# Substitutions at the interface of an antibody Fv with TraY

The site on the *Escherichia coli* relaxosome protein TraY posed a problem of mixed chemistry. Lysines and arginines lay among amides, exposed backbone and small hydrophobic patches, so a binder had to cover nonpolar surface while satisfying the polar groups beside it. All structures and binding outcomes here were computed rather than measured.

Target sequence: MKRFGTRSATGKMVKLKLPVDVESLLIEASNRSGRSRSFEAVIRLKDHLHRYPKFNRAGNIYGKSLVKYLTMRLDDETNQLLIAAKNRSGWCKTDEAADRVIDHLIKFPDFYNSEIFREADKEEDITFNTL

Starting Fv: VH: QVQLQQSGPRLVRPSQTLSLTCAISGDSITNEDVRWSWIRQSPSRGLEWLGRTLYYSSWRNKYAVSVESRITVNPDTSRNQFTLQLNSVTPEDTALYYCARFLLITDYGIVVDYWGQGTLVTVSS VL: QSALTQPASVSGSPGQSITISCTGTSSDVIEDYPVHWYQQHPDKAPKVLLYEVSKRASGVSSRFSGSKSGNTASLTISGLQAEDQADYHCQSDTDSGPYVFGGGTKLTVL

Computed backbone of the complex, before any changes:
């Protein structure tokens, strides 16, 4: 996938806003995996973007809970995939990321390297338009 | 071939609601690859995106901060058209109004590939 | 105030090359997003000229080219012709999702 942007410094920071209940799931998952909370969120977001190019928000599982913030640092590929996803869904970048991490935590309570997305597992392809 | 046909009044009094309609031919208003937008143009501000609606499993609206308290963009699936309503207009809302199709293209861009013919709306007593 | 800054006007003589710049007022507007260019003749709607920085829309002359460096995109018109006299607008996207246009550049062919 081709990039349109060029980062002249470190990766793009994205603030993830999570309900407390979801943040607890992330903490527990990161403890079991041995990853940091930020890296757990990043690897799950990256995997979700590859698995589900088109993604519709699931029904609200978590109400108006208190929220916690977590900063992710995305490499260029993941950042560009997230931009494409938020452009397609019409949500803002931060909400798109949060919804995808939440969905990933529900679908994969534990996420191992052996479960990283393979092309055969894709549920929906992105189609591209040209002028 | 996509065409966007605008209609609506060209003169609106201050404090009233500006209402414009954009009829779509050659595409469906539920096309998930496009965003149906309103843009206005004035000598002092140039082109200004106002807001859009899109269908992506459900209808999703987004508006420019400068007008978000006063604007509504409504899709009408049965007529394959969408409307602009801008409440409480002032003379500063005098502009050439366009409806526009924003196309989601490869590599994460959204470009305007079709414009309506434009409607010059004057807000004056 | 626009998030994208363009010069208000540029001019050139037939046969010359001219360049119109489009610079983001914040560091992340153009750098992370593709830039598109629109040509607008008097009393007409804009039409897409270049998209994704450098790709020409169907039917657009190879005299029109585009580039991007850092937070600045450039539209170059070589072999300037009288019909190139028009307004030129750049457009990009932001993280929050509002689509932004530059203030526009009036090109005068002398």
């Amino acid at each position: 996938m081709k990039r349109f942007g060029t980062r002249s410094a470190t990766g793009k920071m994205v603030k993830l806003k999570l309900p407390v209940d979801v943040e607890s799931l992330l903490i527990e998952a990161s403890n079991r995996s041995g990853r940091s909370r930020s890296f757990e969120a990043v690897i799950r977001l990256k995997d979700h973007l590859h698995r589900y190019p088109k993604f519709n928000r699931a029904g609200n599982i978590y109400g108006k809970s208190l929220v916690k913030y977590l900063t992710m640092r995305l490499d260029d590929e993941t950042n560009q995939l997230l931009i494409a996803a938020k452009n397609r869904s019409g949500w803002c970048k931060t909400d798109e990321a949060a919804d995808r991490v939440i969905d990933h935590l529900i679908k994969f309570p534990d996420f191992y390297n052996s479960e990283i997305f393979r092309e055969a597992d894709k549920e929906e392809d992105i189609t591209f338009n040209t002028l | 071939q996509v065409q966007l046909q605008q209609s609506g009044p060209r003169l609106v009094r201050p404090s009233q609601t500006l209402s414009l309609t954009c009829a779509i031919s050659g595409d469906s208003i539920t096309n998930e690859d496009v965003r149906w937008s309103w843009i206005r143009q004035s000598p002092s501000r140039g082109l200004e995106w106002l807001g859009r609606t899109l269908y992506y499993s459900s209808w999703r609206n987004k508006y420019a901060v400068s007008v978000e308290s006063r604007i509504t963009v409504n899709p009408d699936t049965s007529r394959n058209q969408f409307t602009l309503q801008l409440n409480s207009v002032t003379p500063e809302d005098t502009a050439l109004y366009y409806c526009a199709r924003f196309l989601l293209i490869t590599d994460y861009g959204i470009v305007v590939d079709y414009w309506g013919q434009g409607t010059l709306v004057t807000v004056s007593s | 105030q626009s998030a994208l800054t363009q010069p208000a006007s540029v001019s050139g003589s037939p046969g010359q090359s001219i360049t119109i710049s489009c610079t983001g007022t914040s560091s992340d507007v153009i750098e992370d997003y593709p830039v598109h260019w629109y040509q607008q003749h008097p009393d007409k709607a804009p039409k897409v000229l270049l998209y994704e920085v450098s790709k020409r829309a169907s039917g657009v002359s190879s005299r029109f080219s585009g580039s991007k460096s850092g937070n600045t995109a450039s539209l170059t018109i070589s072999g300037l012709q009288a019909e190139d006299q028009a307004d030129y607008h750049c457009q990009s996207d932001t993280d929050s999702g509002p689509y932004v246009f530059g203030g526009g550049t009036k090109l005068t062919v002398l």

Numbering is sequential along each chain and follows no antibody scheme. Binder residues carry VH or VL, and unprefixed residues belong to TraY. Each variant was built on and compared with the reference, the best design so far, initially the starting Fv.

## 1. VH D107Q + VL E52H

The predicted effect of VH D107Q + VL E52H was that binding became neither stronger nor weaker. VH Asp107 had grazed Met1 and Phe128, and VL Glu52 had rested against Phe4. The pose shifted and neither replacement kept a steady contact, suggesting that these interactions were dispensable. Neither substitution was kept.

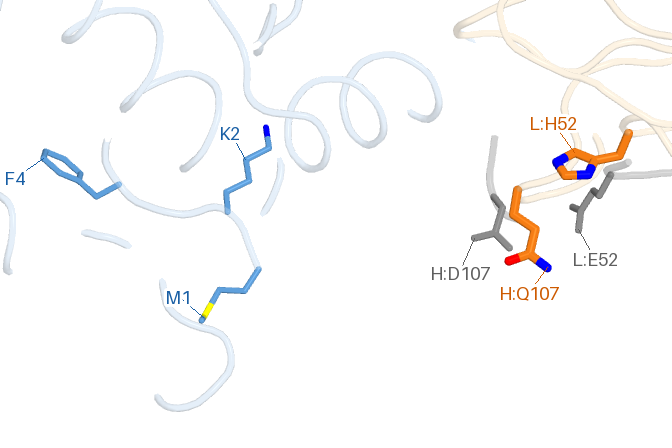
VH D107Q + VL E52H near Met1, Lys2 and Phe4, with old side chains gray, new ones orange and target residues blue. Only one of the repeated predictions is pictured each time, with dashes for its possible hydrogen bonds; the discussion ignores those that don't recur across predictions.

## 2. VL E31Q + VL D95E

In the VL E31Q + VL D95E variant, predicted recognition of TraY was poorer than in the reference. VL Glu31 had formed a backbone hydrogen bond with Thr6, and VL Asp95 a salt bridge with Lys93. The longer glutamate may have fitted that bridge badly, but the variant could not be placed reliably, leaving the cause open. It was discarded.

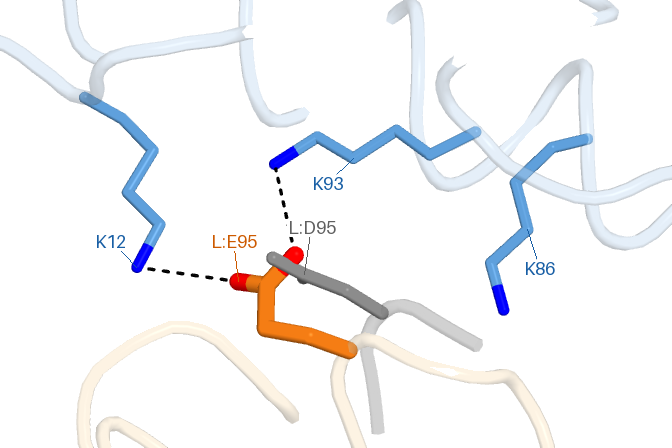
VL D95E with Lys12, Lys86 and Lys93.

## 3. VL V53D

For VL V53D, the prediction was that binding held. VL Val53 had only brushed Phe4, and the aspartate found no steady partner, as might be expected at the edge of an interface. The reference was unchanged.

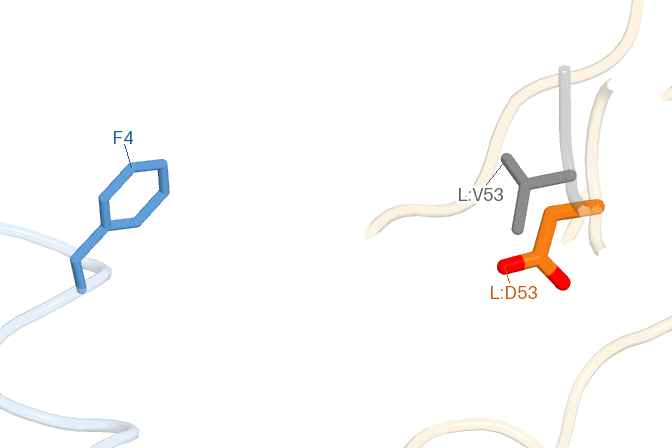
VL V53D with Phe4.

## 4. VH Y56H + VL Y33S

With the reference as the baseline, VH Y56H + VL Y33S sharply lowered predicted affinity. VH Tyr56 had lain against Arg88 and Ser89, and VL Tyr33 against Ile83. No dependable pose emerged. Shrinking both side chains plausibly removed useful packing, although their effects could not be separated. The pair was dropped.

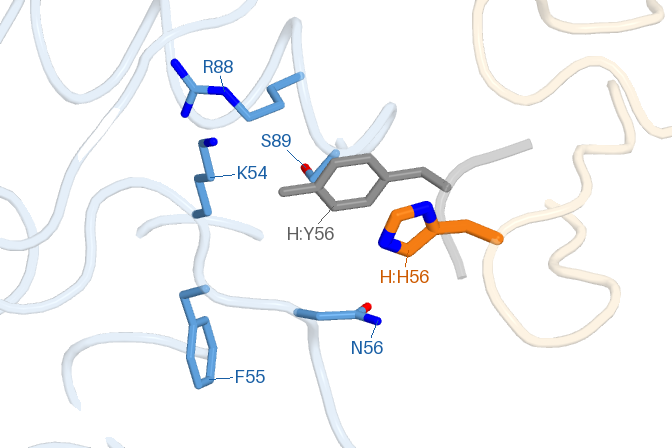
VH Y56H with Lys54, Asn56, Arg88 and Ser89.

## 5. VH R60N + VL Y51L

Against the reference, the VH R60N + VL Y51L variant roughly tied on predicted affinity and was not retained. VH Asn60 preserved the arginine's hydrogen bond to the Ser89 backbone and its contact with Trp91, but not its bond to Asn56. VL Leu51 lost the tyrosine's hold on Leu131. New contacts, including a salt bridge from VH Lys62 to TraY Asp95, may have compensated.

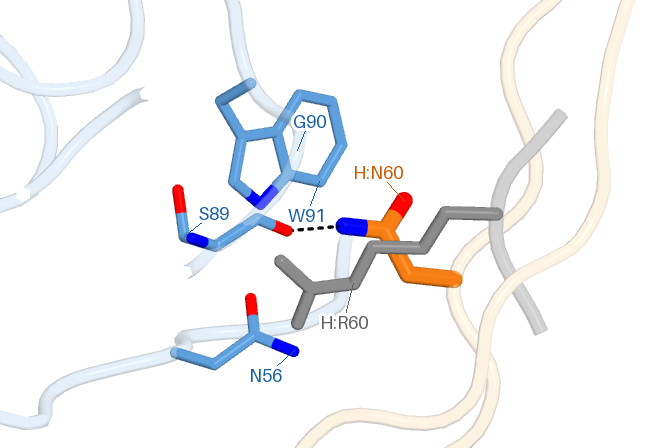
VH R60N with Asn56, Ser89, Gly90 and Trp91.

## 6. VL D32L + VL P34W

Owing to VL D32L + VL P34W, the modelled complex probably weakened. Leucine could not maintain the salt bridges from VL Asp32 to Arg7 and Lys12, while tryptophan added bulk where VL Pro34 had met Phe4. The pose was too uncertain to support either explanation, and the reference stood.

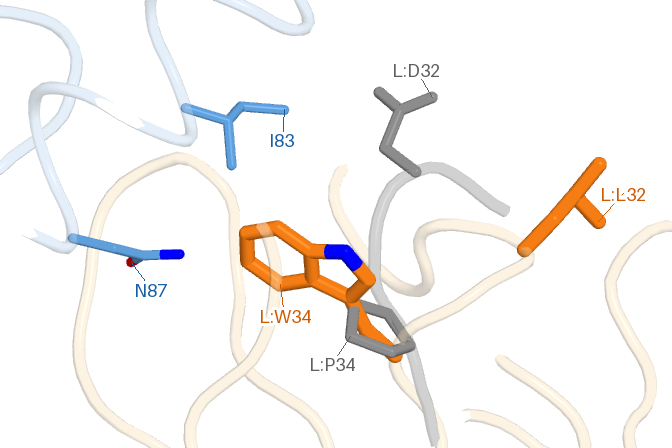
VL D32L + VL P34W with Ile83 and Asn87, the old binder overlaid on the new pose.

## 7. VH L104R + VH Y108F

The predicted effect of VH L104R + VH Y108F, both in CDR-H3, was that binding became stronger. VH Tyr108 had contacted Met1, Gln80 and Ala84, with a backbone hydrogen bond to Asn87. Phenylalanine lacked that bond but covered Lys2, Phe4, Gln80, Ile83 and Ala84, and a ring without a hydroxyl may have suited the nonpolar part of this helix.

VH Leu104 had touched Asn87 and Arg88 and bonded through its backbone to Asn129. The arginine lay against Arg88 despite their like charges. Neither substitution could be credited alone, and both entered the reference.

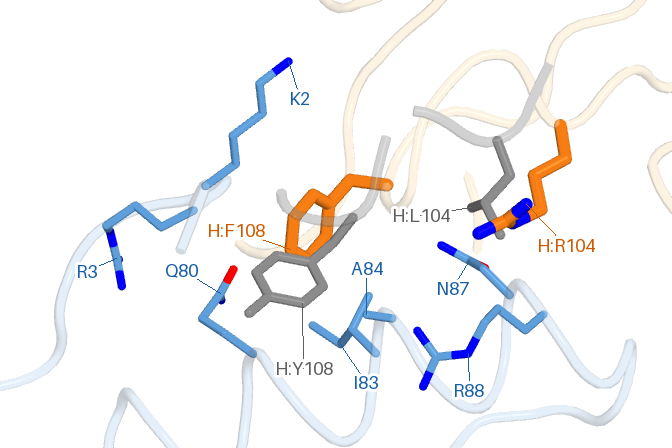
VH L104R + VH Y108F with Gln80, Ile83, Ala84, Asn87 and Arg88.

## 8. VH R52Y

In the VH R52Y variant, predicted recognition improved over the reference. Both arginine and tyrosine hydrogen-bonded to the Gly90 backbone from CDR-H2. Nearby, VH Leu54 gained contact with Gly90, and VH Arg35 a bond to the Lys86 backbone. A neutral, more rigid donor may have seated the loop better against this basic target. The substitution was carried forward.

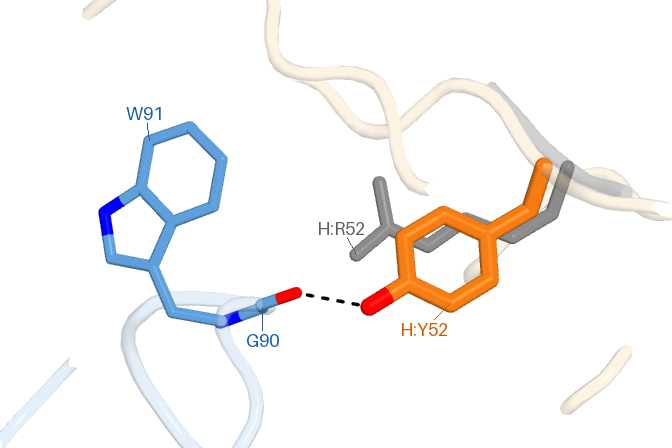
VH R52Y with Gly90 and Trp91.

## 9. VH R35Q + VH R60Y

For VH R35Q + VH R60Y, the computed consequence was much weaker binding. VH Arg35 had hydrogen-bonded to the backbone of Lys86 and Asn87, whereas the shorter glutamine only skimmed Asn87 and Gly90. VH Tyr60 stayed against Trp91 but traded the arginine's bonds to Asn56 and Ser89 for one to the Arg57 backbone. Because VH position 60 had tolerated asparagine, losing VH Arg35 seemed the likelier cause, though this was not isolated. The pair was rejected.

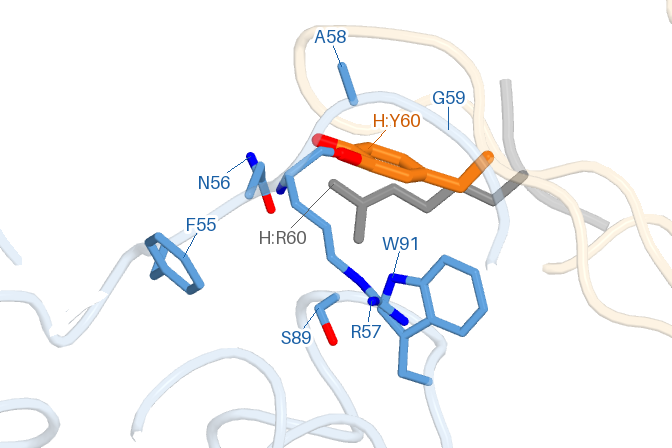
VH R60Y with Asn56, Arg57, Ser89 and Trp91.

## 10. VL V53D

Relative to the updated reference, VL V53D kept predicted affinity near baseline. The valine had no steady contact, and the aspartate scarcely reached Phe4. As in variant 3, the position appeared peripheral, and valine was retained.

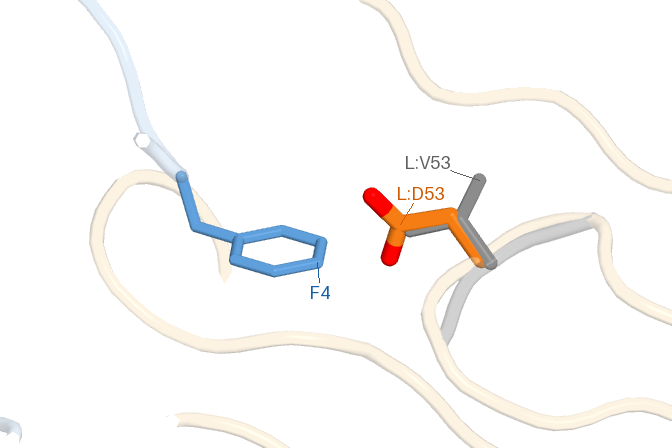
VL V53D with Phe4, the old binder overlaid on the new pose.

## 11. VL D32W + VL Y33D

Against the reference, the VL D32W + VL Y33D variant won on predicted affinity. VL Asp32 had formed salt bridges with Lys12 and Lys93, while VL Tyr33 had leaned on Ile83. VL Trp32 instead spread over Gly11, Lys12 and Asp76, with a backbone hydrogen bond to Asn79, and VL Asp33 took over the Lys93 bridge. CDR-L1 thus appeared to gain packing while keeping an acid near the lysines. Both substitutions joined the reference.

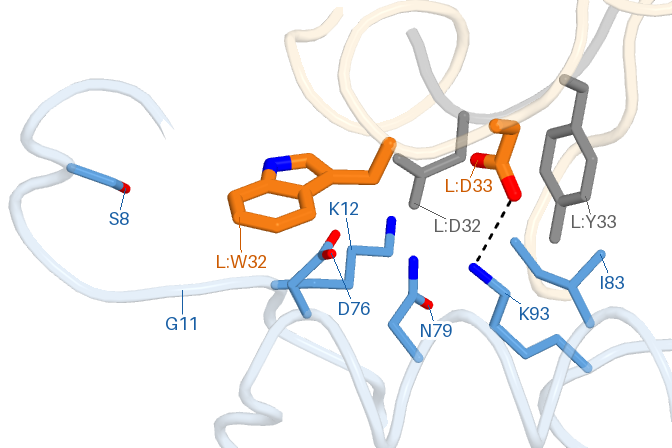
VL D32W + VL Y33D with Gly11, Lys12, Asp76, Asn79, Ile83 and Lys93.

## 12. VL S96Q

With VL S96Q, the modelled complex stayed about as stable as before. Serine and glutamine alike made only glancing contact with Cys92 and Thr94, so the longer side chain apparently added little. It was not adopted.

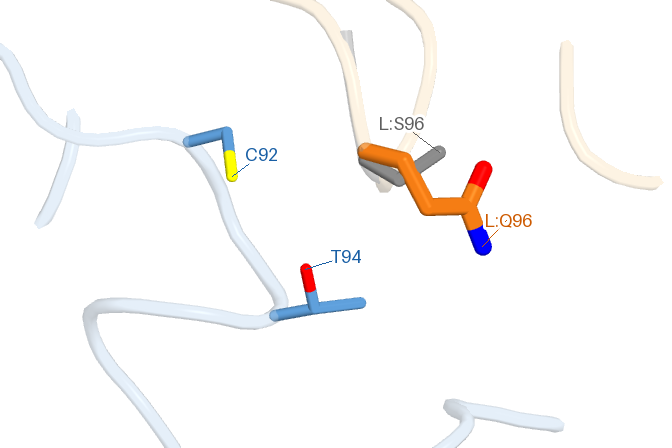
VL S96Q with Cys92 and Thr94.

## 13. VH Y56E

The predicted effect of VH Y56E was far weaker binding. The tyrosine had rested on Arg88 and Ser89, and the glutamate variant yielded no trustworthy pose. Although an acid might have been expected to pair with Arg88, this single substitution suggested that charge could not replace neutral packing here. Tyrosine stayed.

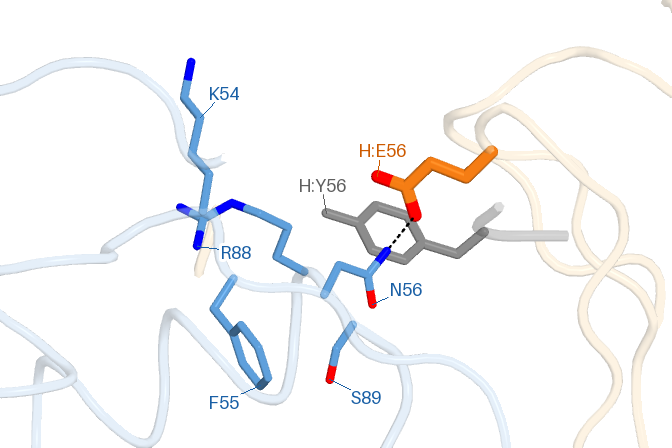
VH Y56E with Lys54, Asn56, Arg88 and Ser89.

## 14. VH Y56T + VL D33W

In the VH Y56T + VL D33W variant, predicted recognition about equalled that of the reference. VH Thr56 gave up Arg88 but still touched Ser89, and hydrogen-bonded to its backbone and to TraY Asn56. VL Trp33 exchanged the Lys93 salt bridge for packing against Ile83, Lys86 and Lys93. New contacts seemed to offset old ones, so a ring at VH position 56 was not essential in this setting. The reference was kept.

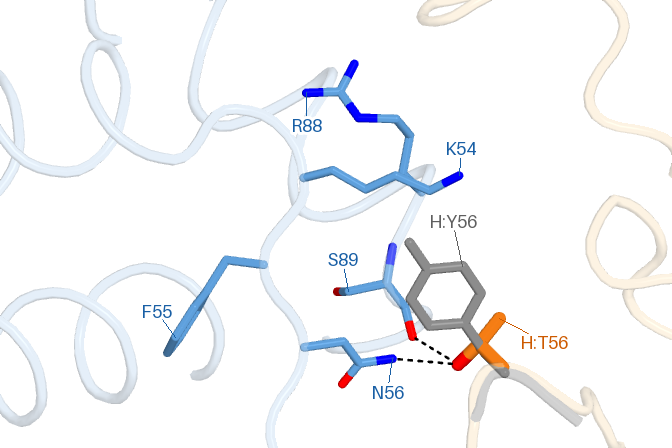
VH Y56T with Lys54, Asn56, Arg88 and Ser89.

## 15. VH R35D + VH I110G

For VH R35D + VH I110G, predicted binding worsened greatly. VH Arg35 had bonded to the Asn87 backbone, and VH Ile110 had sat against the same residue. Neither replacement held a contact, and the pose moved. Aspartate cannot donate a hydrogen bond to a carbonyl, and glycine has no side chain to pack, so either could have loosened the hold on Asn87. Both were discarded.

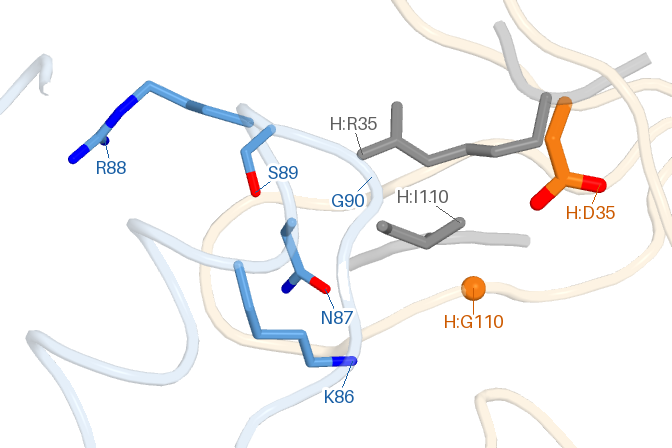
VH R35D + VH I110G with Lys86 through Gly90.

## 16. VH Y56H + VH R104L

Compared with the reference, VH Y56H + VH R104L slightly lowered predicted affinity and was not kept. VH His56 retained Ser89, while the restored VH Leu104 retained Asn87 and reached Phe128 and Asn129. Both lost contact with Arg88, a possible reason for the decline. Its small size suggested that histidine alone might not explain the large loss in variant 4.

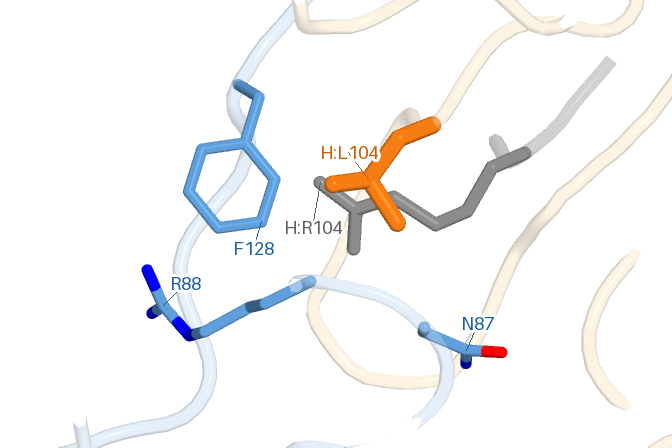
VH R104L with Asn87, Arg88 and Phe128.

## The final design and what the predictions favored

The best design was variant 11, carrying VH R52Y + L104R + Y108F and VL D32W + Y33D. It was predicted to bind far better than the starting Fv, with moderate confidence in the modelled interface.

Final Fv: VH: QVQLQQSGPRLVRPSQTLSLTCAISGDSITNEDVRWSWIRQSPSRGLEWLGYTLYYSSWRNKYAVSVESRITVNPDTSRNQFTLQLNSVTPEDTALYYCARFLRITDFGIVVDYWGQGTLVTVSS VL: QSALTQPASVSGSPGQSITISCTGTSSDVIEWDPVHWYQQHPDKAPKVLLYEVSKRASGVSSRFSGSKSGNTASLTISGLQAEDQADYHCQSDTDSGPYVFGGGTKLTVL

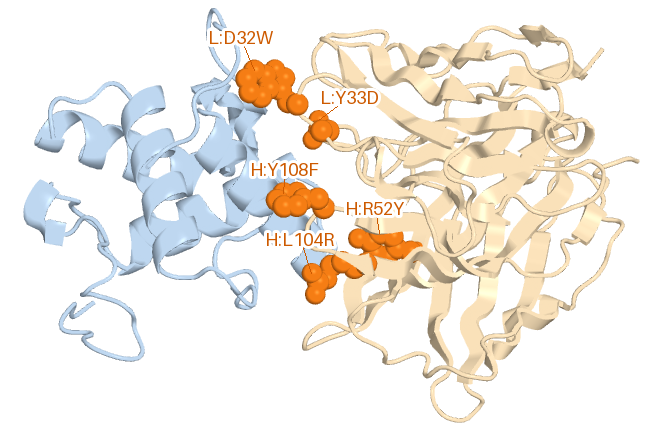
The whole final complex, with TraY pale blue, the binder pale orange and side chains that differ from the start as orange spheres.

The predictions favored a heavy chain that enclosed the stretch from Gln80 to Trp91. Its backbone was met by a long hydrogen-bond donor, VH Arg35, at Asn87 and a neutral aromatic donor, VH Tyr52, at Gly90. Packing came from VH Tyr56 on Arg88 and Ser89, VH Ile110 on Asn87, and the jointly introduced VH Arg104 and VH Phe108 along the helix. In the light chain, they favored a large aromatic, VL Trp32, together with acids facing Lys12, Lys86 and Lys93, supplied by VL Asp28, VL Asp33, VL Asp93 and VL Asp95.

The clearest substitution to avoid was glutamate at VH position 56. Paired changes also argued, less directly, against replacing VH Arg35, stripping VH Ile110 or lengthening VL Asp95. The substitutions tried at the peripheral VL positions 53 and 96 offered no predicted gain.